A tyrosine on a loop is the landmark of this site, with several binder side chains gathered around its ring. It belongs to the target, an ASCH domain-containing protein from Flavobacteriaceae, and the binder is a 74-residue minibinder. Every structure here, and every gain, loss or tie, is computed rather than measured.

Target sequence: METLHLTLKKKWFDMILSGEKKEEYREVKDYWMKRLAGIQGCGTSYNFTLLCNAENKCKEYSTIVFKNGYSKDAPTIIIECKGIEVKEGKKQWGAPNYRVFAIKLGKIIETKNCALAGN

Starting binder: NLLERLKKIVKKYGMKDVTFDPEKKTFTFYVEKGGKIKSETVSEKIFEEAPKDSGGSEKKYIDLVMDIHWNAMN

This is the structural model for those sequences.
Amino acid sequence: METLHLTLKKKWFDMILSGEKKEEYREVKDYWMKRLAGIQGCGTSYNFTLLCNAENKCKEYSTIVFKNGYSKDAPTIIIECKGIEVKEGKKQWGAPNYRVFAIKLGKIIETKNCALAGN
Amino acid sequence: NLLERLKKIVKKYGMKDVTFDPEKKTFTFYVEKGGKIKSETVSEKIFEEAPKDSGGSEKKYIDLVMDIHWNAMN
């Protein structure tokens, strides 16, 4: 069972903490293709087509650790990962105007050093 | 030095630049979004807290830079 570690801006971090934001996003380019799907060596456009057409699954993570900031003591959310897919994301949750890796979020398991959620 | 290492990473992954402010001890990463230059500034301390180069320190620096890049873009 693997854990994915990502750092977020406060805006997106707070939306995840409150339960409003159900997905986090990363671009479909070489670094993230290798990290999230184990795909490399084929250029971004070709690899993107492979991900969309082959019904391939990205790597299976059980949990994600989000930090609001880059320090060891930054506010932290530990949350279930419900899978990763390539799709158009939601702009209100920070998605750009192109298709992205959408990291689907489940139940929050634990929080550390967090402010109270706005819900 | 660390700045030179970070400049190599920035170039390899298609970012614009990274600079260092010795007074504030911060790195500023520059990216292009829609023809505009955007930036993200971080303390040098985040790179000092990364694991030492005994099993993955270069990967840790790359992972940090790629998070910074996404956060500067979005």

That tyrosine is the target's Y70, not to be confused with the binder's W70. The binder's third helix runs past it and also meets the target's T7, K9, R26 and Y31. Each candidate makes one or two swaps in the current lead, initially the starting binder.

Do I68M and W70D together impair binding?

Result: Yes, predicted binding is impaired, and both are dropped. In the lead's third helix, I68 rests against target Y70, while W70 lies across target Y25, R26, E27 and P96 and hydrogen-bonds to the Y25 backbone. The candidate cannot be placed reliably. Trading a broad ring for a small acid near E27 is a plausible cause, but methionine may share the blame.

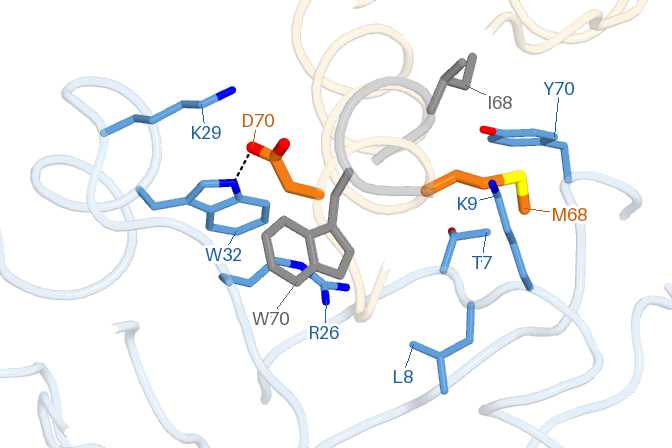
W70D and I68M near target K9, R26 and Y70, with old side chains gray, new ones orange and target residues blue. Each close-up shows one of several predicted models, with close polar atoms joined by dashes; some don't hold up in repeat predictions, and the text doesn't count them.

Does a candidate with M66K and D67Y lose or gain affinity?

Result: It is predicted to lose a great deal. In the same helix, binder M66 leans on target Y31, and D67 hydrogen-bonds to the target's T7 backbone and forms a salt bridge with R26. No dependable arrangement emerges for the candidate. Tyrosine cannot supply the negative charge, and lysine adds a positive one to a basic neighborhood, so either could be responsible.

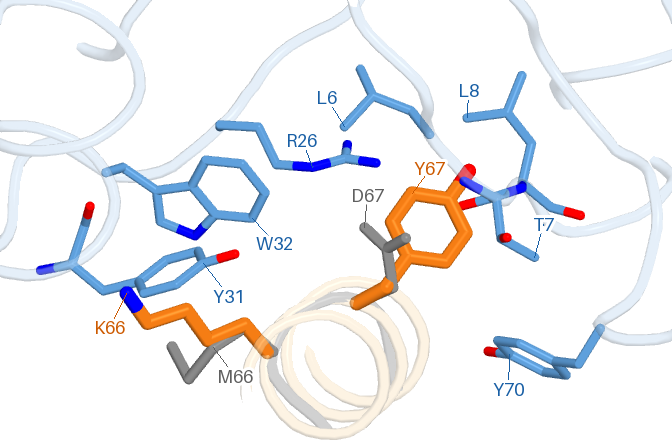
D67Y and M66K laid onto the earlier design's pose, near target T7, R26 and Y31.

Can L64E be made without losing binding?

Result: Yes, binding is expected to hold steady, and the lead stays. Leucine and glutamate both only graze target Y70 from the third helix, which may be why the added charge matters little. Binder D67 picks up contact with target L6, to no evident benefit.

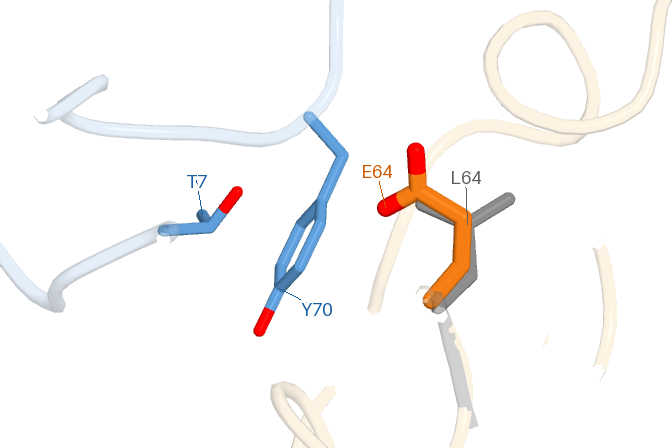
L64E beside target T7 and Y70.

Would you expect A72L to destabilize the complex?

Result: No, predicted stability stays about the same, and the swap is not kept. Near the end of the third helix, neither alanine nor leucine makes lasting contact with the target. Binder H69 loses its hydrogen bond to target E27, which suggests that bond is dispensable.

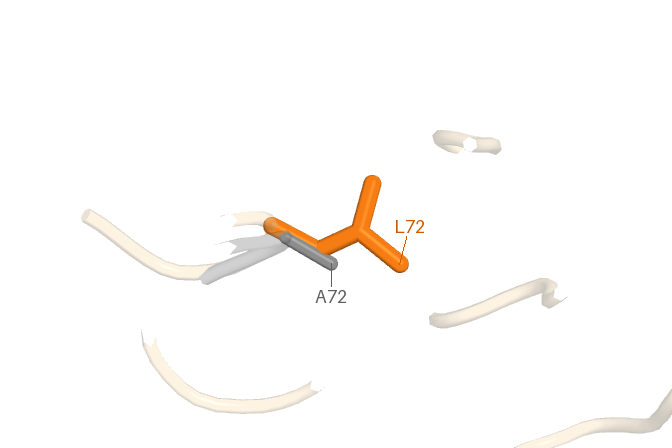
A72L, with no target residue close enough to be drawn.

Should I62L be considered a downgrade from the current lead?

Result: No, it is predicted to be a lateral move, so I62 stays. Both isomers sit against the ring of target Y31 from the third helix. This contact seems to accept nonpolar side chains with different branching.

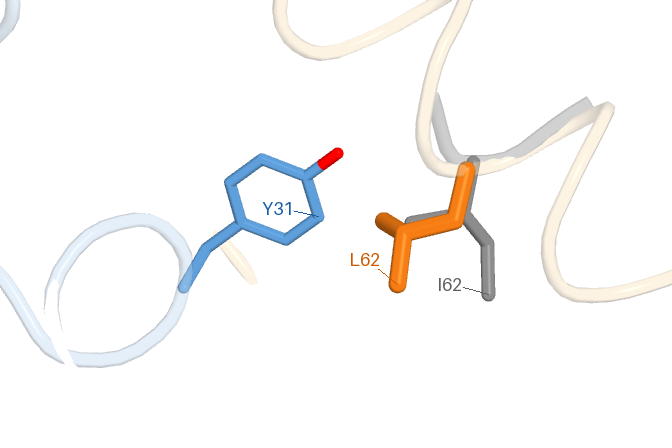
I62L beside target Y31.

Do E49Q and L64V together impair binding?

Result: No, predicted binding is left intact, and the lead is unchanged. Binder E49, on a loop, skims target Y70, S71 and K72, whereas glutamine skims only K72. Valine at 64 settles more fully against target Y70 than leucine does, yet the pair brings no net gain.

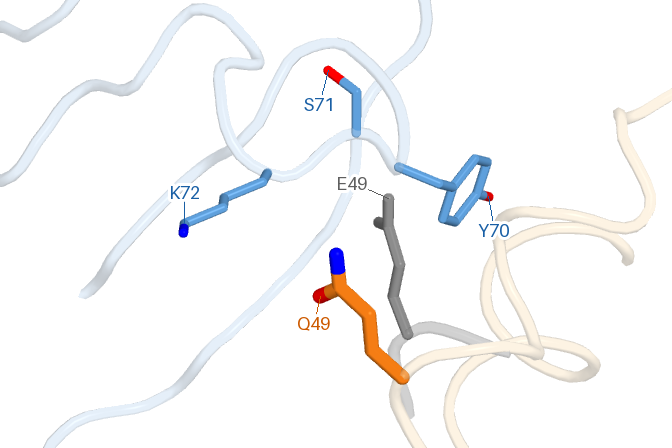
E49Q near target Y70, S71 and K72.

Does the N74Q candidate lose or gain affinity?

Result: It gains predicted affinity and becomes the lead. At the binder's C-terminus, N74 uses its backbone to hydrogen-bond with target K9 and W12. Glutamine, one carbon longer, lies against W12 instead. Binder W70 also gains a hydrogen bond to target E24 while leaving P96, and the H69 bond to target E27 disappears. The benefit may come from the new fit of W70 as well as from glutamine itself.

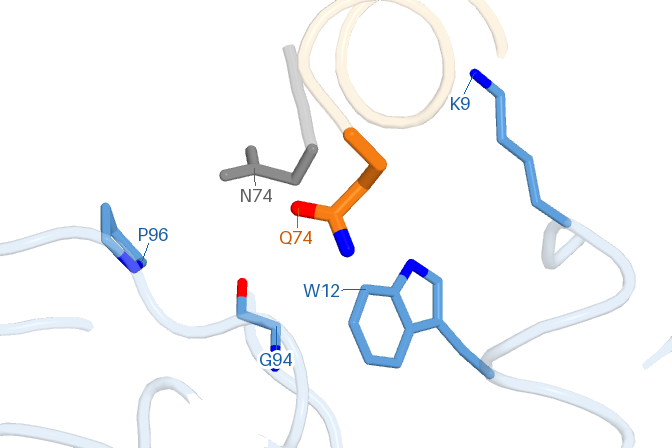
N74Q among target K9, W12, G94 and P96.

Can D53Y and M66W be made without losing binding?

Result: Yes, binding is expected to improve, and both are carried forward. Binder position 53, on a loop, stays clear of the target with either residue. At 66, methionine reaches only target Y31, but tryptophan spreads over K29, Y31 and W32. A large ring suits this aromatic patch and is the likelier source of the gain, though it is not tested alone. The improvement comes even though binder D67 loses its salt bridge to target R26.

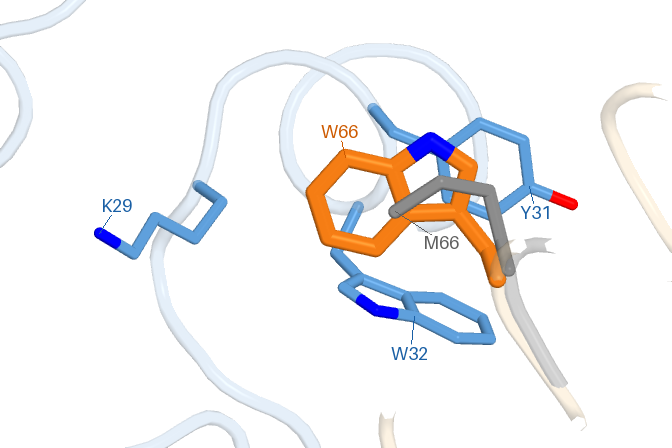
M66W beside target K29, Y31 and W32.

Would you expect I62V with D67E to destabilize the complex?

Result: No, the complex is predicted to be stabilized, and this candidate takes the lead. Valine keeps the contact with target Y31. Where D67 rests on target T7, the longer E67 reaches L6 and W32, hydrogen-bonds to the T7 backbone and restores the salt bridge with R26. Binder Q74 also gains a hydrogen bond to the backbone of target G94. Glutamate's reach is an appealing explanation, but valine may contribute.

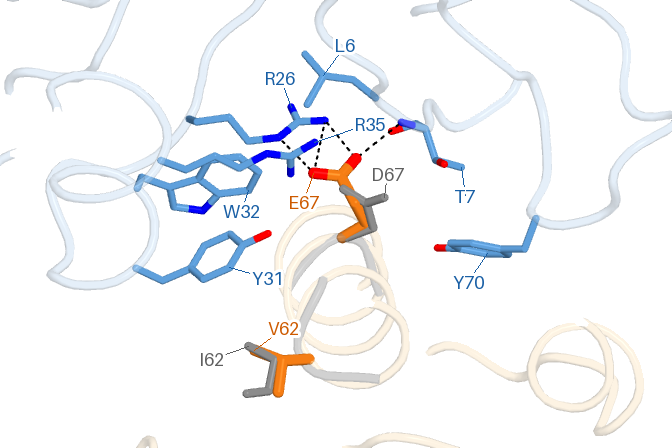
D67E and I62V near target L6, T7, R26, Y31 and W32.

Should E67D with Q74E be considered a downgrade?

Result: Yes, a large predicted downgrade, so E67 and Q74 stay. Aspartate retains the links to target T7 and R26 but gives up L6 and W32. E74 touches and hydrogen-bonds to target W12, but loses the G94 bond and brings a negative charge close to target E24. Binder W70 loses its own bond to E24. Since earlier leads carry D67, repulsion at 74 is a reasonable suspect, although the two effects cannot be separated.

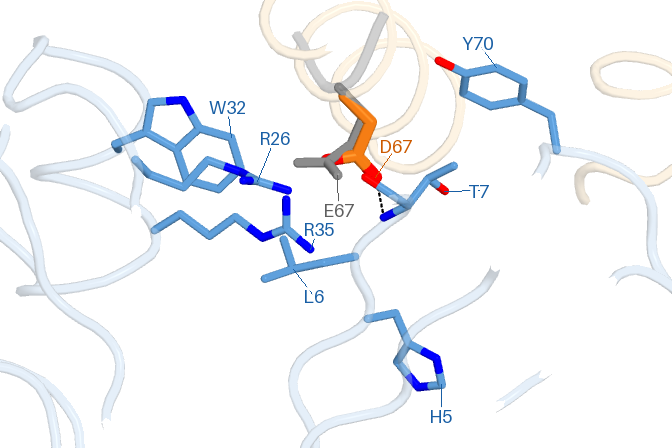
E67D near target L6, T7, R26 and W32.

Does I46F impair binding?

Result: Yes, predicted binding is impaired, and I46 stays. From the binder's second helix, both isoleucine and phenylalanine press against target Y70, so the contacts do not explain the drop. The rigid ring may simply fit this crowded spot less well.

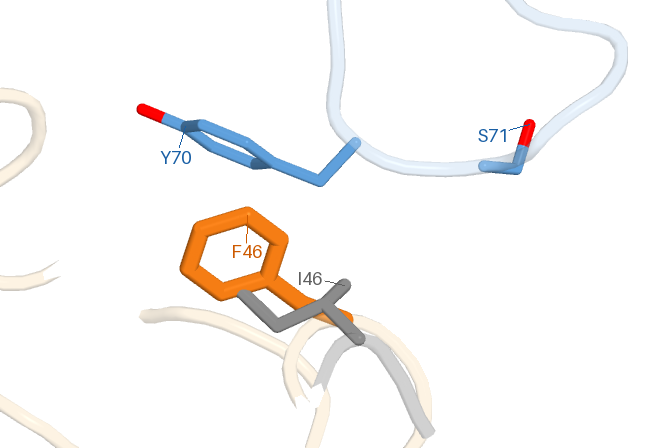
I46F beside target Y70 and S71.

Does the M73F candidate lose or gain affinity?

Result: It gains predicted affinity and becomes the lead. M73, at the end of the third helix, touches target E27, while phenylalanine has no lasting contact with the target. Binder K33, on the second strand, now forms a salt bridge with E27, and binder W70 loses its hydrogen bond to the target's Y25 backbone. The gain looks indirect: removing methionine may leave E27 free to pair with the lysine.

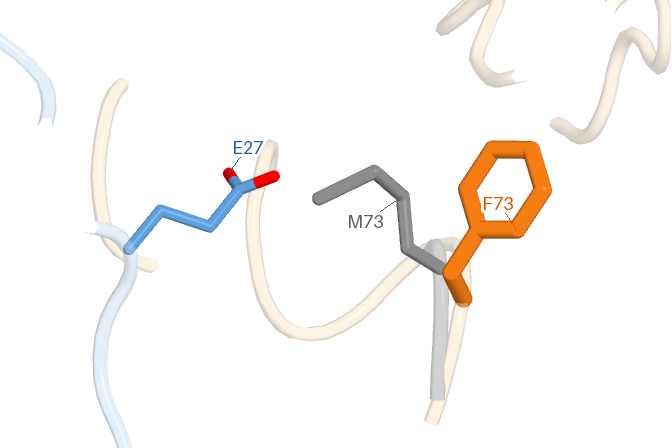
M73F near target E27.

Can E40W be made without losing binding?

Result: No, binding is expected to drop sharply, and the swap is rejected. Binder E40, on the third strand, forms a salt bridge with target K9 and a hydrogen bond with Y70. With tryptophan, the binder has no reliable placement. A bulky, uncharged ring probably cannot stand in for a carboxylate that serves both partners.

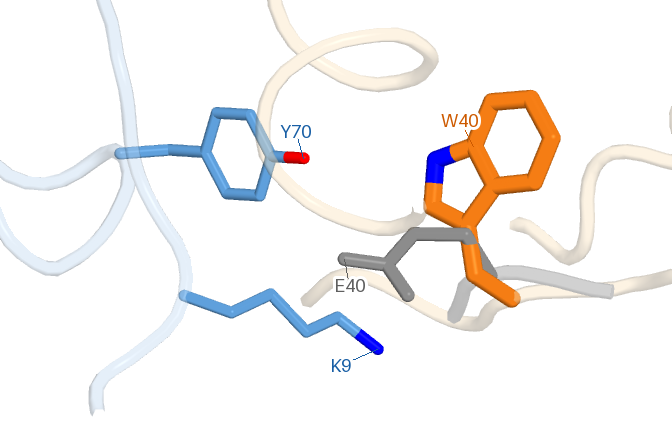
E40W laid onto the earlier design's pose, near target K9 and Y70.

Would you expect D63L to destabilize the complex?

Result: Yes, it is predicted to be severely destabilized, so D63 stays. This aspartate in the third helix hydrogen-bonds to target Y31. Leucine is similar in shape but cannot accept a hydrogen bond, and no trustworthy complex is found. Y31 appears to need a polar partner alongside its nonpolar neighbors.

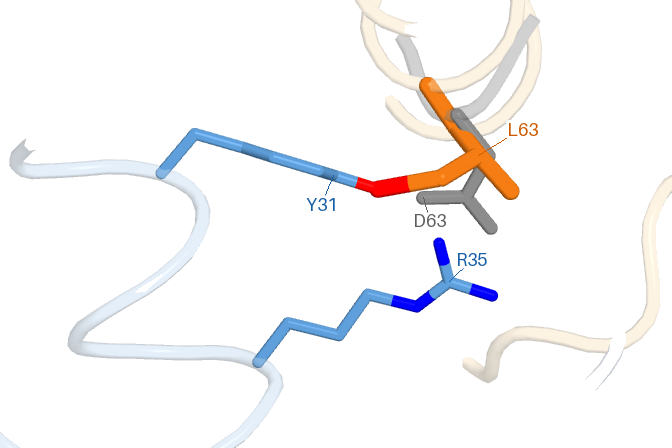
D63L near target Y31 and R35.

Should Q74I be considered a downgrade?

Result: Yes, a large predicted downgrade, and Q74 stays. In the current lead, glutamine only brushes target K9, W12 and G94. Isoleucine sits more firmly on W12, and binder W70 regains its bond to the target's Y25 backbone. However, W70 loses its bond to target E24, and the salt bridges from binder K33 to target E27 and from binder E40 to target K9 both break. A branched, nonpolar terminus seems to unsettle the wider polar network.

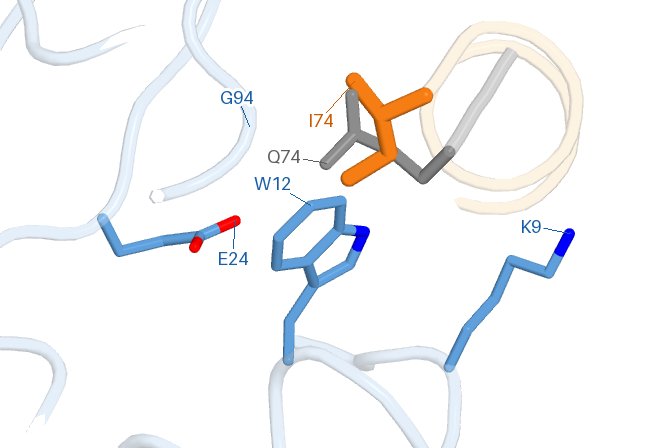
Q74I among target K9, W12, E24 and G94.

Does N71L impair binding?

Result: Yes, predicted binding is badly impaired, and N71 stays. From the third helix, asparagine touches target K9 and hydrogen-bonds to Y70 and the T7 backbone. Leucine nestles against T7, L8, K9 and Y70, with a bond from its backbone to K9, but loses asparagine's hydrogen bonds. Binder Q74 gains a bond to target W12, while E67 loses its packing against target T7. The added contact apparently cannot repay leaving the target's polar groups without their partner.

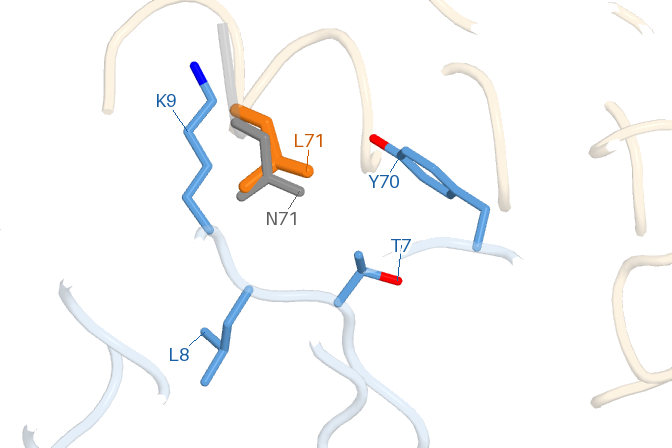
N71L among target T7, L8, K9 and Y70.

The best design overall is the M73F candidate, which carries D53Y, I62V, M66W, D67E, M73F and N74Q. It is predicted to bind far better than the starting binder, with a confidently modelled interface.

Final binder: NLLERLKKIVKKYGMKDVTFDPEKKTFTFYVEKGGKIKSETVSEKIFEEAPKYSGGSEKKYVDLVWEIHWNAFQ

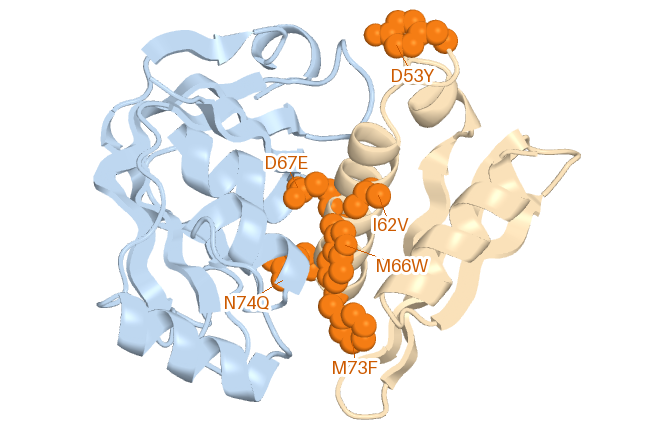
The whole final complex, with the target pale blue, the binder pale orange and side chains that differ from the start as orange spheres.

For this target, the predictions favor well-placed polar side chains flanked by nonpolar packing. Single swaps make the clearest case for binder E40, pairing with target K9 and Y70, for D63, bonding to Y31, and for N71, bridging the T7 backbone and Y70. Paired swaps point to glutamate at binder position 67, which in the final model reaches target R26 and R35, and to tryptophans at 66, against target K29 and Y31, and at 70, across target Y25 to E27.

Around target Y70, the favored design keeps aliphatic V42, I46 and I68, while binder position 62 accepts isoleucine, leucine or valine against Y31. At the C-terminus, the predictions prefer F73, perhaps because it lets binder K33 meet target E27, and a neutral amide at 74, ideally glutamine. Binder positions 49, 64 and 72 seem tolerant of the changes tried. The predictions argue against hydrophobic replacements at 40, 63 and 71, phenylalanine at 46, and isoleucine or probably an acid at 74, even where the new side chain touches more of the target.